# Antibody Fv mutants against quinol monooxygenase YgiN

Target, bacterial quinol monooxygenase YgiN: MLIVTGTIELDEDSVAPAREAARVMMEETRREDGCLTYEFAQVIGTETRFRIYEEWRDRAALEAHFATPHMATFRAALAGLNVVSRRLVTISDGRIEPL

Starting Fv, with heavy (HC) and light (LC) chains each numbered sequentially: VH: QVQLVQSGAEVKKPGSSVKVSCKASGYTFKKLDLNWVRQAPGQGLEWMGRILAYSVLIDYNGKFKGRVTITADKSTSTAYMELSSLRSEDTAVYYCARLFPSAKGSSYWGQGTLVTVSS VL: DIVMTQTPLSLPVTPGEPASISCRSSKSLLDYFGIQYVYWYLQKPGQSPQLLIYQTSKRASGVPDRFSGSGSGTDFTLKISRVEAEDVGVYYCAQSYNVVATFGGGTKVEIK

Backbone model:
Amino acid sequence: MLIVTGTIELDEDSVAPAREAARVMMEETRREDGCLTYEFAQVIGTETRFRIYEEWRDRAALEAHFATPHMATFRAALAGLNVVSRRLVTISDGRIEPL
Amino acid sequence: QVQLVQSGAEVKKPGSSVKVSCKASGYTFKKLDLNWVRQAPGQGLEWMGRILAYSVLIDYNGKFKGRVTITADKSTSTAYMELSSLRSEDTAVYYCARLFPSAKGSSYWGQGTLVTVSS
Amino acid sequence: DIVMTQTPLSLPVTPGEPASISCRSSKSLLDYFGIQYVYWYLQKPGQSPQLLIYQTSKRASGVPDRFSGSGSGTDFTLKISRVEAEDVGVYYCAQSYNVVATFGGGTKVEIK
Repeated sequence: MLIVTGTIELDEDSVAPAREAARVMMEETRREDGCLTYEFAQVIGTETRFRIYEEWRDRAALEAHFATPHMATFRAALAGLNVVSRRLVTISDGRIEPL
Repeated sequence: QVQLVQSGAEVKKPGSSVKVSCKASGYTFKKLDLNWVRQAPGQGLEWMGRILAYSVLIDYNGKFKGRVTITADKSTSTAYMELSSLRSEDTAVYYCARLFPSAKGSSYWGQGTLVTVSS
Repeated sequence: DIVMTQTPLSLPVTPGEPASISCRSSKSLLDYFGIQYVYWYLQKPGQSPQLLIYQTSKRASGVPDRFSGSGSGTDFTLKISRVEAEDVGVYYCAQSYNVVATFGGGTKVEIK
């Protein structure tokens, strides 16, 4: 199981269009066979910071995700916006246990 | 129009500190995304760190993390960079800049602040 | 840190002729979403740097169309289709793949 997580910062004018693009992206991505969890969340107490959290069955599922039409649409939307900061990581070999 | 206006040139002794100011005008505090970049005489550009005032995030180049302090004052739309324990190799022009453009493809650099470190 | 290796270090040009500057990164600059945050700056003599190109190939506001950027992965190029006298100065590539930004070493363009 592979986790992709981190934060994205936007300028103020990019927030509304980014939220709409992200809504569509989440809907389409959750239909992918290898997608276990896919969430874009606005950070409480901020106007412009978003948390990304994704769980993928394996790296092959993640690589297939990059080739989808909805990823291409999302990429085009982000390229037209002011994404001020990006800090994303992958986490592999993690063991998930109930808390 | 967006402008970044920096404080004036300074001459400092080794071991002291310098605090350079950068006042932004023409846009609001929420868009204050400022980077500090220095250029030693005859040398290239070196990124020192940045402040994202609307998210209160500060990031440093690890080379400078122990000596550089970046702050901002929302009420005056001014960012500050303080470099401590100055050495002769810190002699440089220090720029504040919005390195990364807005959606309109604009970036802005301050006029530069010469800091000379000599005995 | 991502190293940006810029060539040539010096580029004498004749006005009206094309010029090309290369920048190579130590790792792929294609981010998670497939966007490349590569920038080109020009520092004219006695001035602060100014942005020419962002996102590898997009011209900044007010930049003439004789400037173009291209590249993918680790190899990036700035081209000037016809050099003019006001184009002299030092050109820097830069990247912001993640938080830490880094600059190339610079290319001095001058009229020969």

All structures and binding outcomes here were computed predictions, not measurements.

1. Binding under LC Y32S+F33V was predicted to be impaired relative to the starting design, which remained the running best. In CDR-L1, LC Y32 had packed against target V4, E54, L62, F66 and L88 and hydrogen-bonded to E54; serine reached only F66. LC F33 had contacted target I52, F74, L78 and L88, of which valine retained L78. The small side chains probably underfilled this largely hydrophobic site.

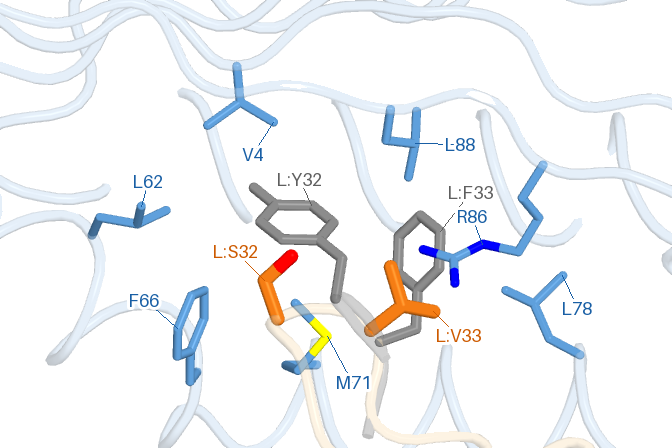
LC Y32S+F33V with target V4, L62, F66, M71, L78, R86 and L88, showing old side chains in gray, new ones in orange and target residues in blue. Here and below, any dashes link polar atoms that lie close in one sampled model; the discussion ignores those that don't recur across predictions.

2. Scoring HC K30E+K31I suggested poorer binding. These CDR-H1 lysines had formed salt bridges with target E12 and D13, respectively, and neither replacement held a steady contact. The pose shifted, and LC Q55 lost its hydrogen bond to the target A79 backbone. Positive charge beside this acidic pair likely helped orient the Fv.

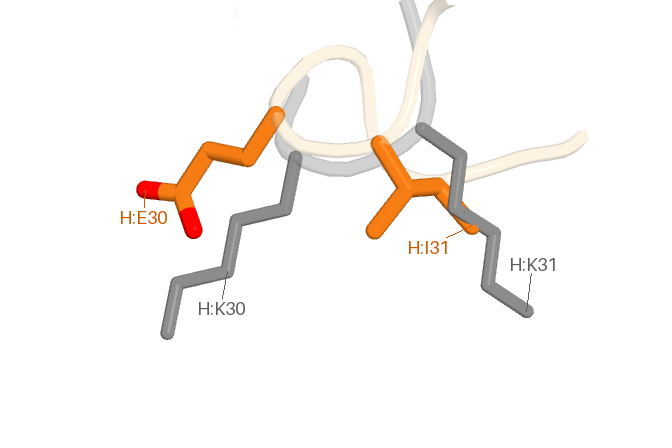
HC K30E+K31I, with the old binder laid onto the new pose and no target residue close enough to draw.

3. Per the model, HC Y54S probably enhanced recognition of the target, and it became the running best. The CDR-H2 tyrosine had rested against target T48, which serine only grazed, while LC F33 gained contact with target M71. Removing the ring may have let the Fv settle more favorably, though the contacts did not establish this.

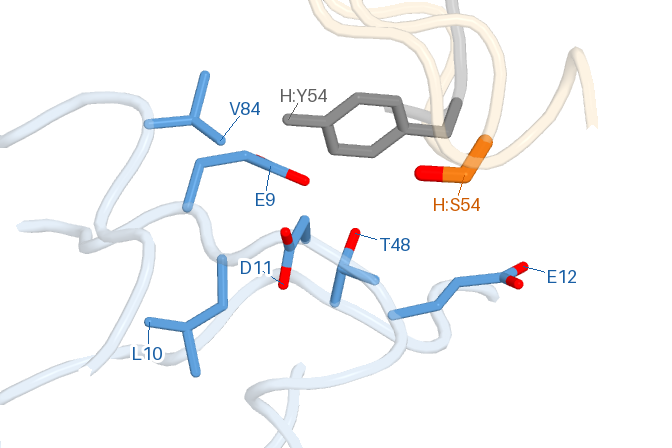
HC Y54S with target E9, L10, D11, E12, T48 and V84.

4. Binding under LC G34E was predicted to be severely impaired. The CDR-L1 glycine had scarcely met target R75, whereas glutamate packed against it and formed a salt bridge. These added contacts did not explain the outcome. Glycine permits backbone angles that other residues resist, so the loop may have needed it to position the neighboring aromatics.

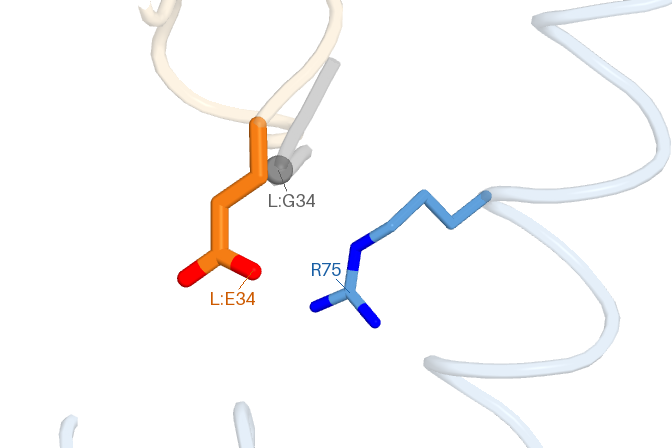
LC G34E with target R75.

5. Scoring LC F33R+Y37F suggested much poorer binding, and the complex could not be modelled with confidence. LC F33 had sat among target I8, I52, M71, F74, L78 and L88, and LC Y37 had lain against target R86. Burying a charge in that hydrophobic pocket was a plausible cause, but the effect of removing the tyrosine hydroxyl could not be separated from it.

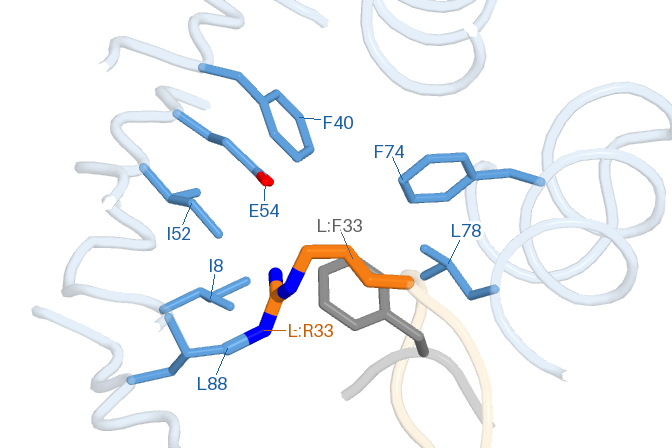
LC F33R with target I8, F40, I52, E54, F74, L78 and L88.

6. Per the model, LC Y37Q probably impaired recognition severely. Glutamine still packed against target R86, as the CDR-L1 tyrosine had, but LC Y32 lost target V4 and L62, and HC L52 lost target V84. An aromatic face suits arginine's flat, charged group, and the ring may also have braced the loop.

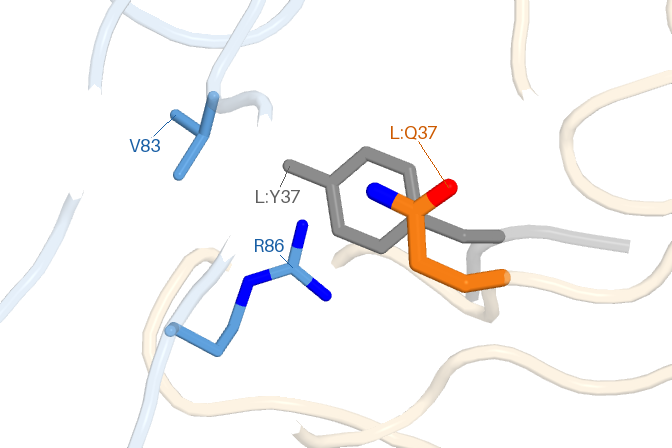
LC Y37Q with target V83 and R86.

7. Binding under HC D33Y was predicted to be impaired. Tyrosine kept the CDR-H1 aspartate's contact with target V84 and added packing and a hydrogen bond to target E9. However, HC L52 lost both of those residues, and HC S55 lost its hydrogen bond to E9. The ring seemed to gain its contacts at the expense of CDR-H2.

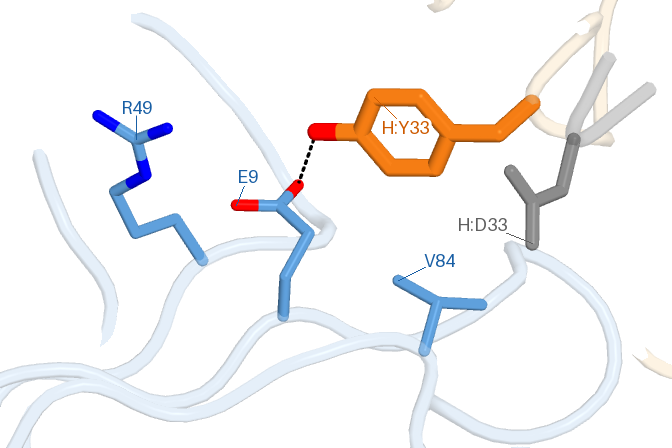
HC D33Y with target E9, R49 and V84.

8. Scoring HC L52K+L57I suggested much poorer binding. In CDR-H2, lysine kept HC L52's packing against target E9 but lost V84, while position 57 traded target R87 for R49. The pose shifted, and the salt bridge from HC D59 to target R87 broke. The leucines may have held the loop against the target's strands, though neither mutation was tested alone.

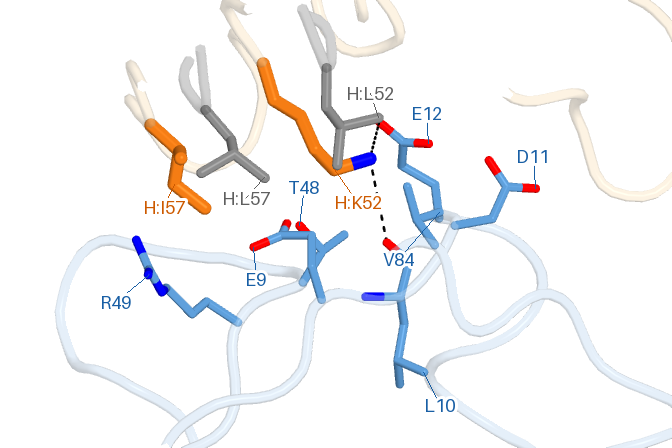
HC L52K+L57I with target E9, L10, D11, E12, T48, R49 and V84.

9. Per the model, HC L52I + LC F33L probably impaired recognition severely. Isoleucine only brushed target E9 and R49, where leucine had packed against E9 and V84. At LC 33, leucine kept target F74 and L78 but lost I8, I52, M71, L88 and the backbone hydrogen bond to R75. Both replacements were hydrophobic, which suggested that shape and size also mattered.

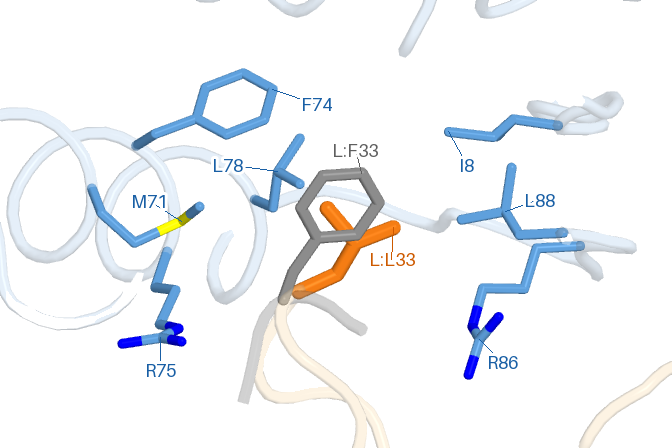
LC F33L with target I8, M71, F74, R75, L78, R86 and L88.

10. Binding under LC Y97E was predicted to be preserved, and the running best was retained. Both side chains made only marginal contact with target R86 from CDR-L3, and glutamate formed no salt bridge. On target N82, a backbone hydrogen bond from HC P101 replaced packing by HC S102. The side chain at LC 97 appeared to contribute little.

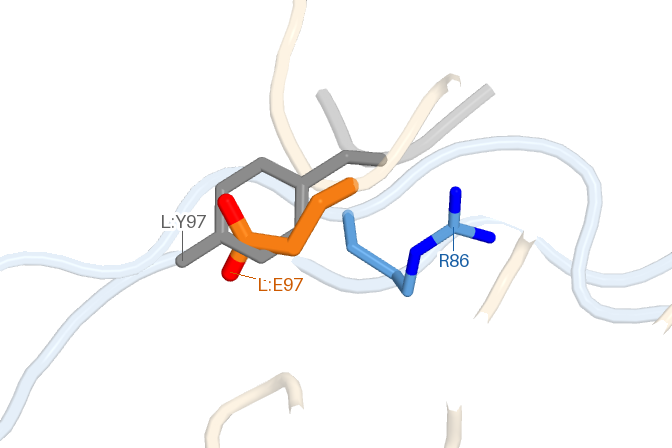
LC Y97E with target R86.

11. Scoring HC D33I + LC K58F suggested much poorer binding. Isoleucine still packed against target V84, but HC L52 and S55 lost the same contacts as under HC D33Y, hinting that aspartate helped keep CDR-H2 in place. In CDR-L2, phenylalanine could not replace the lysine's hydrogen bond to the target A79 backbone and made no lasting contact. Either mutation could have contributed.

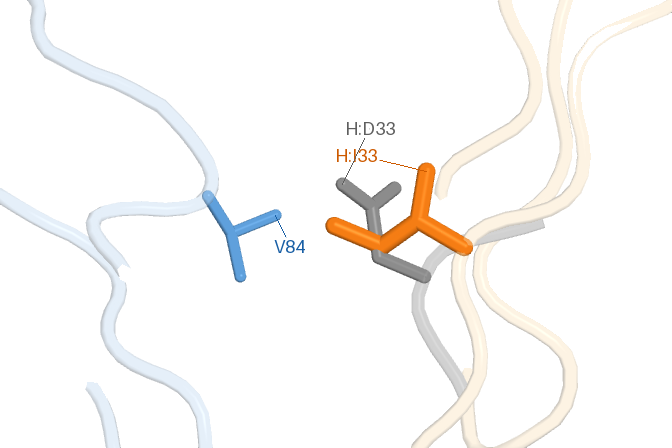
HC D33I with target V84.

12. Per the model, LC D31N probably impaired recognition. The CDR-L1 aspartate had formed a salt bridge with target R86, which asparagine hardly reached. LC F33 also lost target M71, and LC V99 lost target R87. Because the two side chains are similar in size, the missing negative charge was the likely cause.

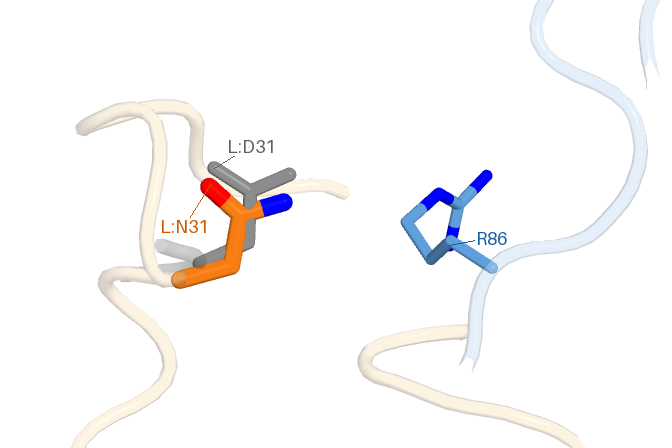
LC D31N with target R86.

13. Binding under HC F100N was predicted to be impaired. The CDR-H3 phenylalanine had only skimmed target N82, and asparagine added a hydrogen bond to the target V83 backbone. Yet HC S102 lost target N82, LC F33 lost target M71, and LC I35 lost target R75. The ring may have supported the surrounding loops despite making little contact itself.

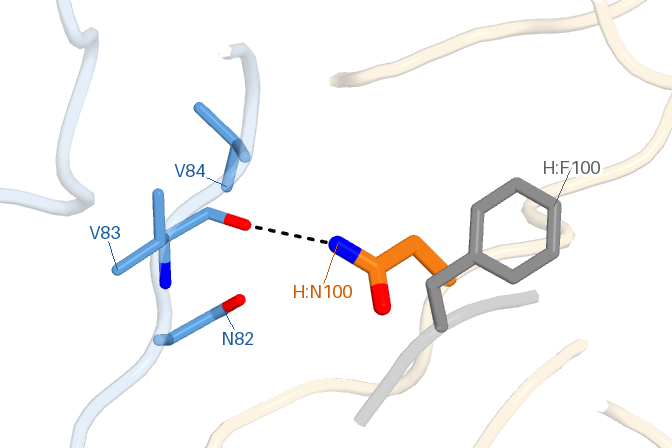
HC F100N with target N82, V83 and V84.

14. Scoring HC L57R + LC G34Q suggested poorer binding. Arginine exchanged leucine's packing on target R87 for a salt bridge with target E9, but lay near the like-charged target R49. Glutamine packed against and hydrogen-bonded to target R75, which glycine had barely reached. Repulsion, loss of the glycine, or both may have outweighed these gains.

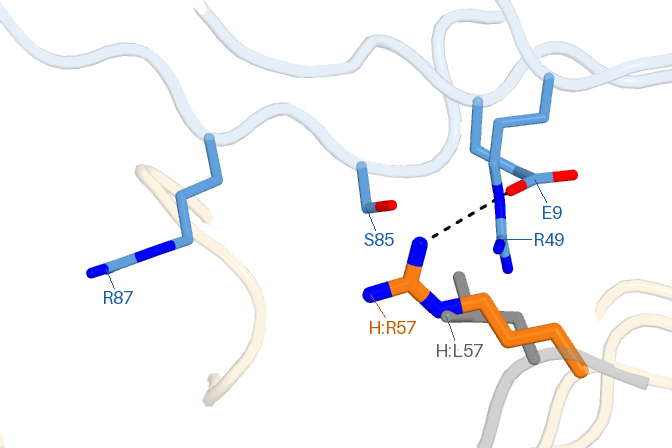
HC L57R with target E9, R49, S85 and R87.

15. Per the model, LC Y37N probably impaired recognition severely. The short asparagine gave up nearly all of tyrosine's packing against target R86. LC I35 lost target R75 and A79, and LC F33 picked up target R86 but lost M71. As with glutamine, an amide seemed unable to replace the ring's support for CDR-L1.

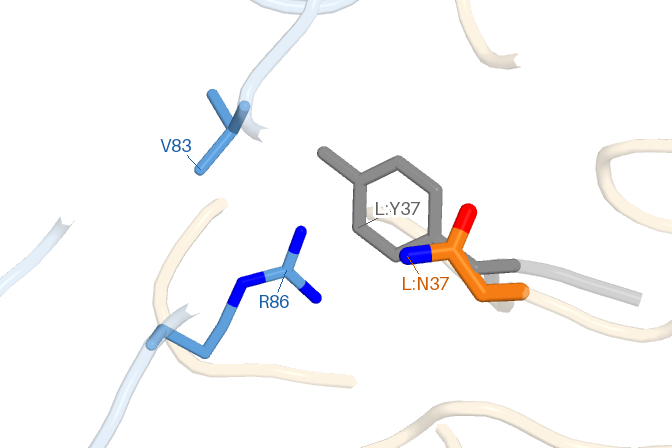
LC Y37N with target V83 and R86.

16. Binding under LC F33W+S96N was predicted to be improved, and this mutant became the running best. Tryptophan kept all of phenylalanine's contacts and also reached target R86. In CDR-L3, asparagine retained the backbone hydrogen bond to target R86 and added a bond to the V84 backbone, while LC N98 gained a backbone bond to R86. HC D59 traded its salt bridge with target R87 for a hydrogen bond to S85, and LC K58 lost its bond to target A79. Fuller pocket packing and added bonds along the strand may both have helped, but neither mutation was isolated.

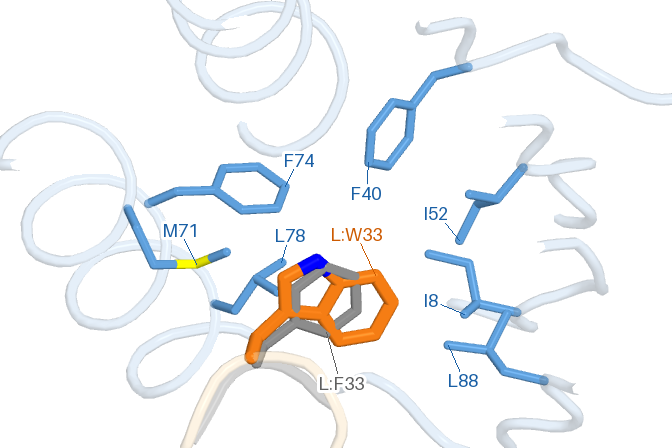
LC F33W with target I8, F40, I52, M71, F74, L78 and L88.

The overall best design carried HC Y54S and LC F33W+S96N. It was predicted to bind far better than the starting Fv, with a confidently modelled interface.

Final sequence: VH: QVQLVQSGAEVKKPGSSVKVSCKASGYTFKKLDLNWVRQAPGQGLEWMGRILASSVLIDYNGKFKGRVTITADKSTSTAYMELSSLRSEDTAVYYCARLFPSAKGSSYWGQGTLVTVSS VL: DIVMTQTPLSLPVTPGEPASISCRSSKSLLDYWGIQYVYWYLQKPGQSPQLLIYQTSKRASGVPDRFSGSGSGTDFTLKISRVEAEDVGVYYCAQNYNVVATFGGGTKVEIK

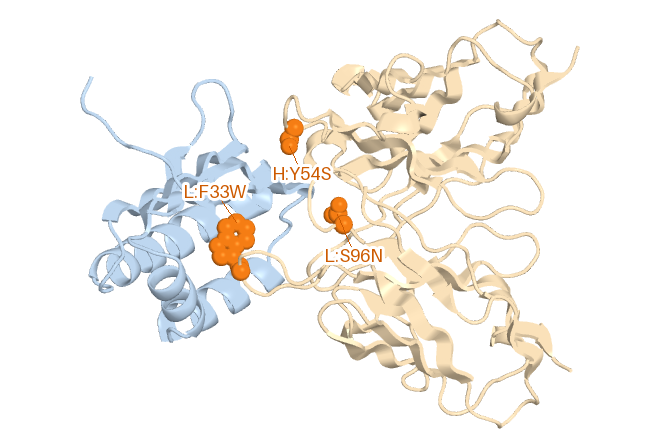
The whole final complex, with the target in pale blue, the binder in pale orange and side chains that differ from the start as orange spheres.

The predictions favored large aromatics from CDR-L1 in the target's hydrophobic site: tyrosine at LC 32, hydrogen-bonded to target E54, and phenylalanine or tryptophan at LC 33, among target I8, I52, M71, F74, L78 and L88. Target R86 was best served by a negative charge at LC 31, tyrosine at LC 37 and backbone hydrogen bonds from CDR-L3, where LC N96 also reached the target V84 backbone.

On the heavy chain, the favored designs set lysines at HC 30 and 31 against target E12 and D13. They kept HC D33, L52, S55 and L57 around target E9, V84 and S85, with a small serine at HC 54.

The predictions disfavored mutants with smaller or charged side chains in the hydrophobic site, amides at LC 37, or large hydrophobic residues at HC 33. They also favored keeping LC G34 and HC F100: although both made little target contact, the replacements tried fared worse even with a new salt bridge or hydrogen bond.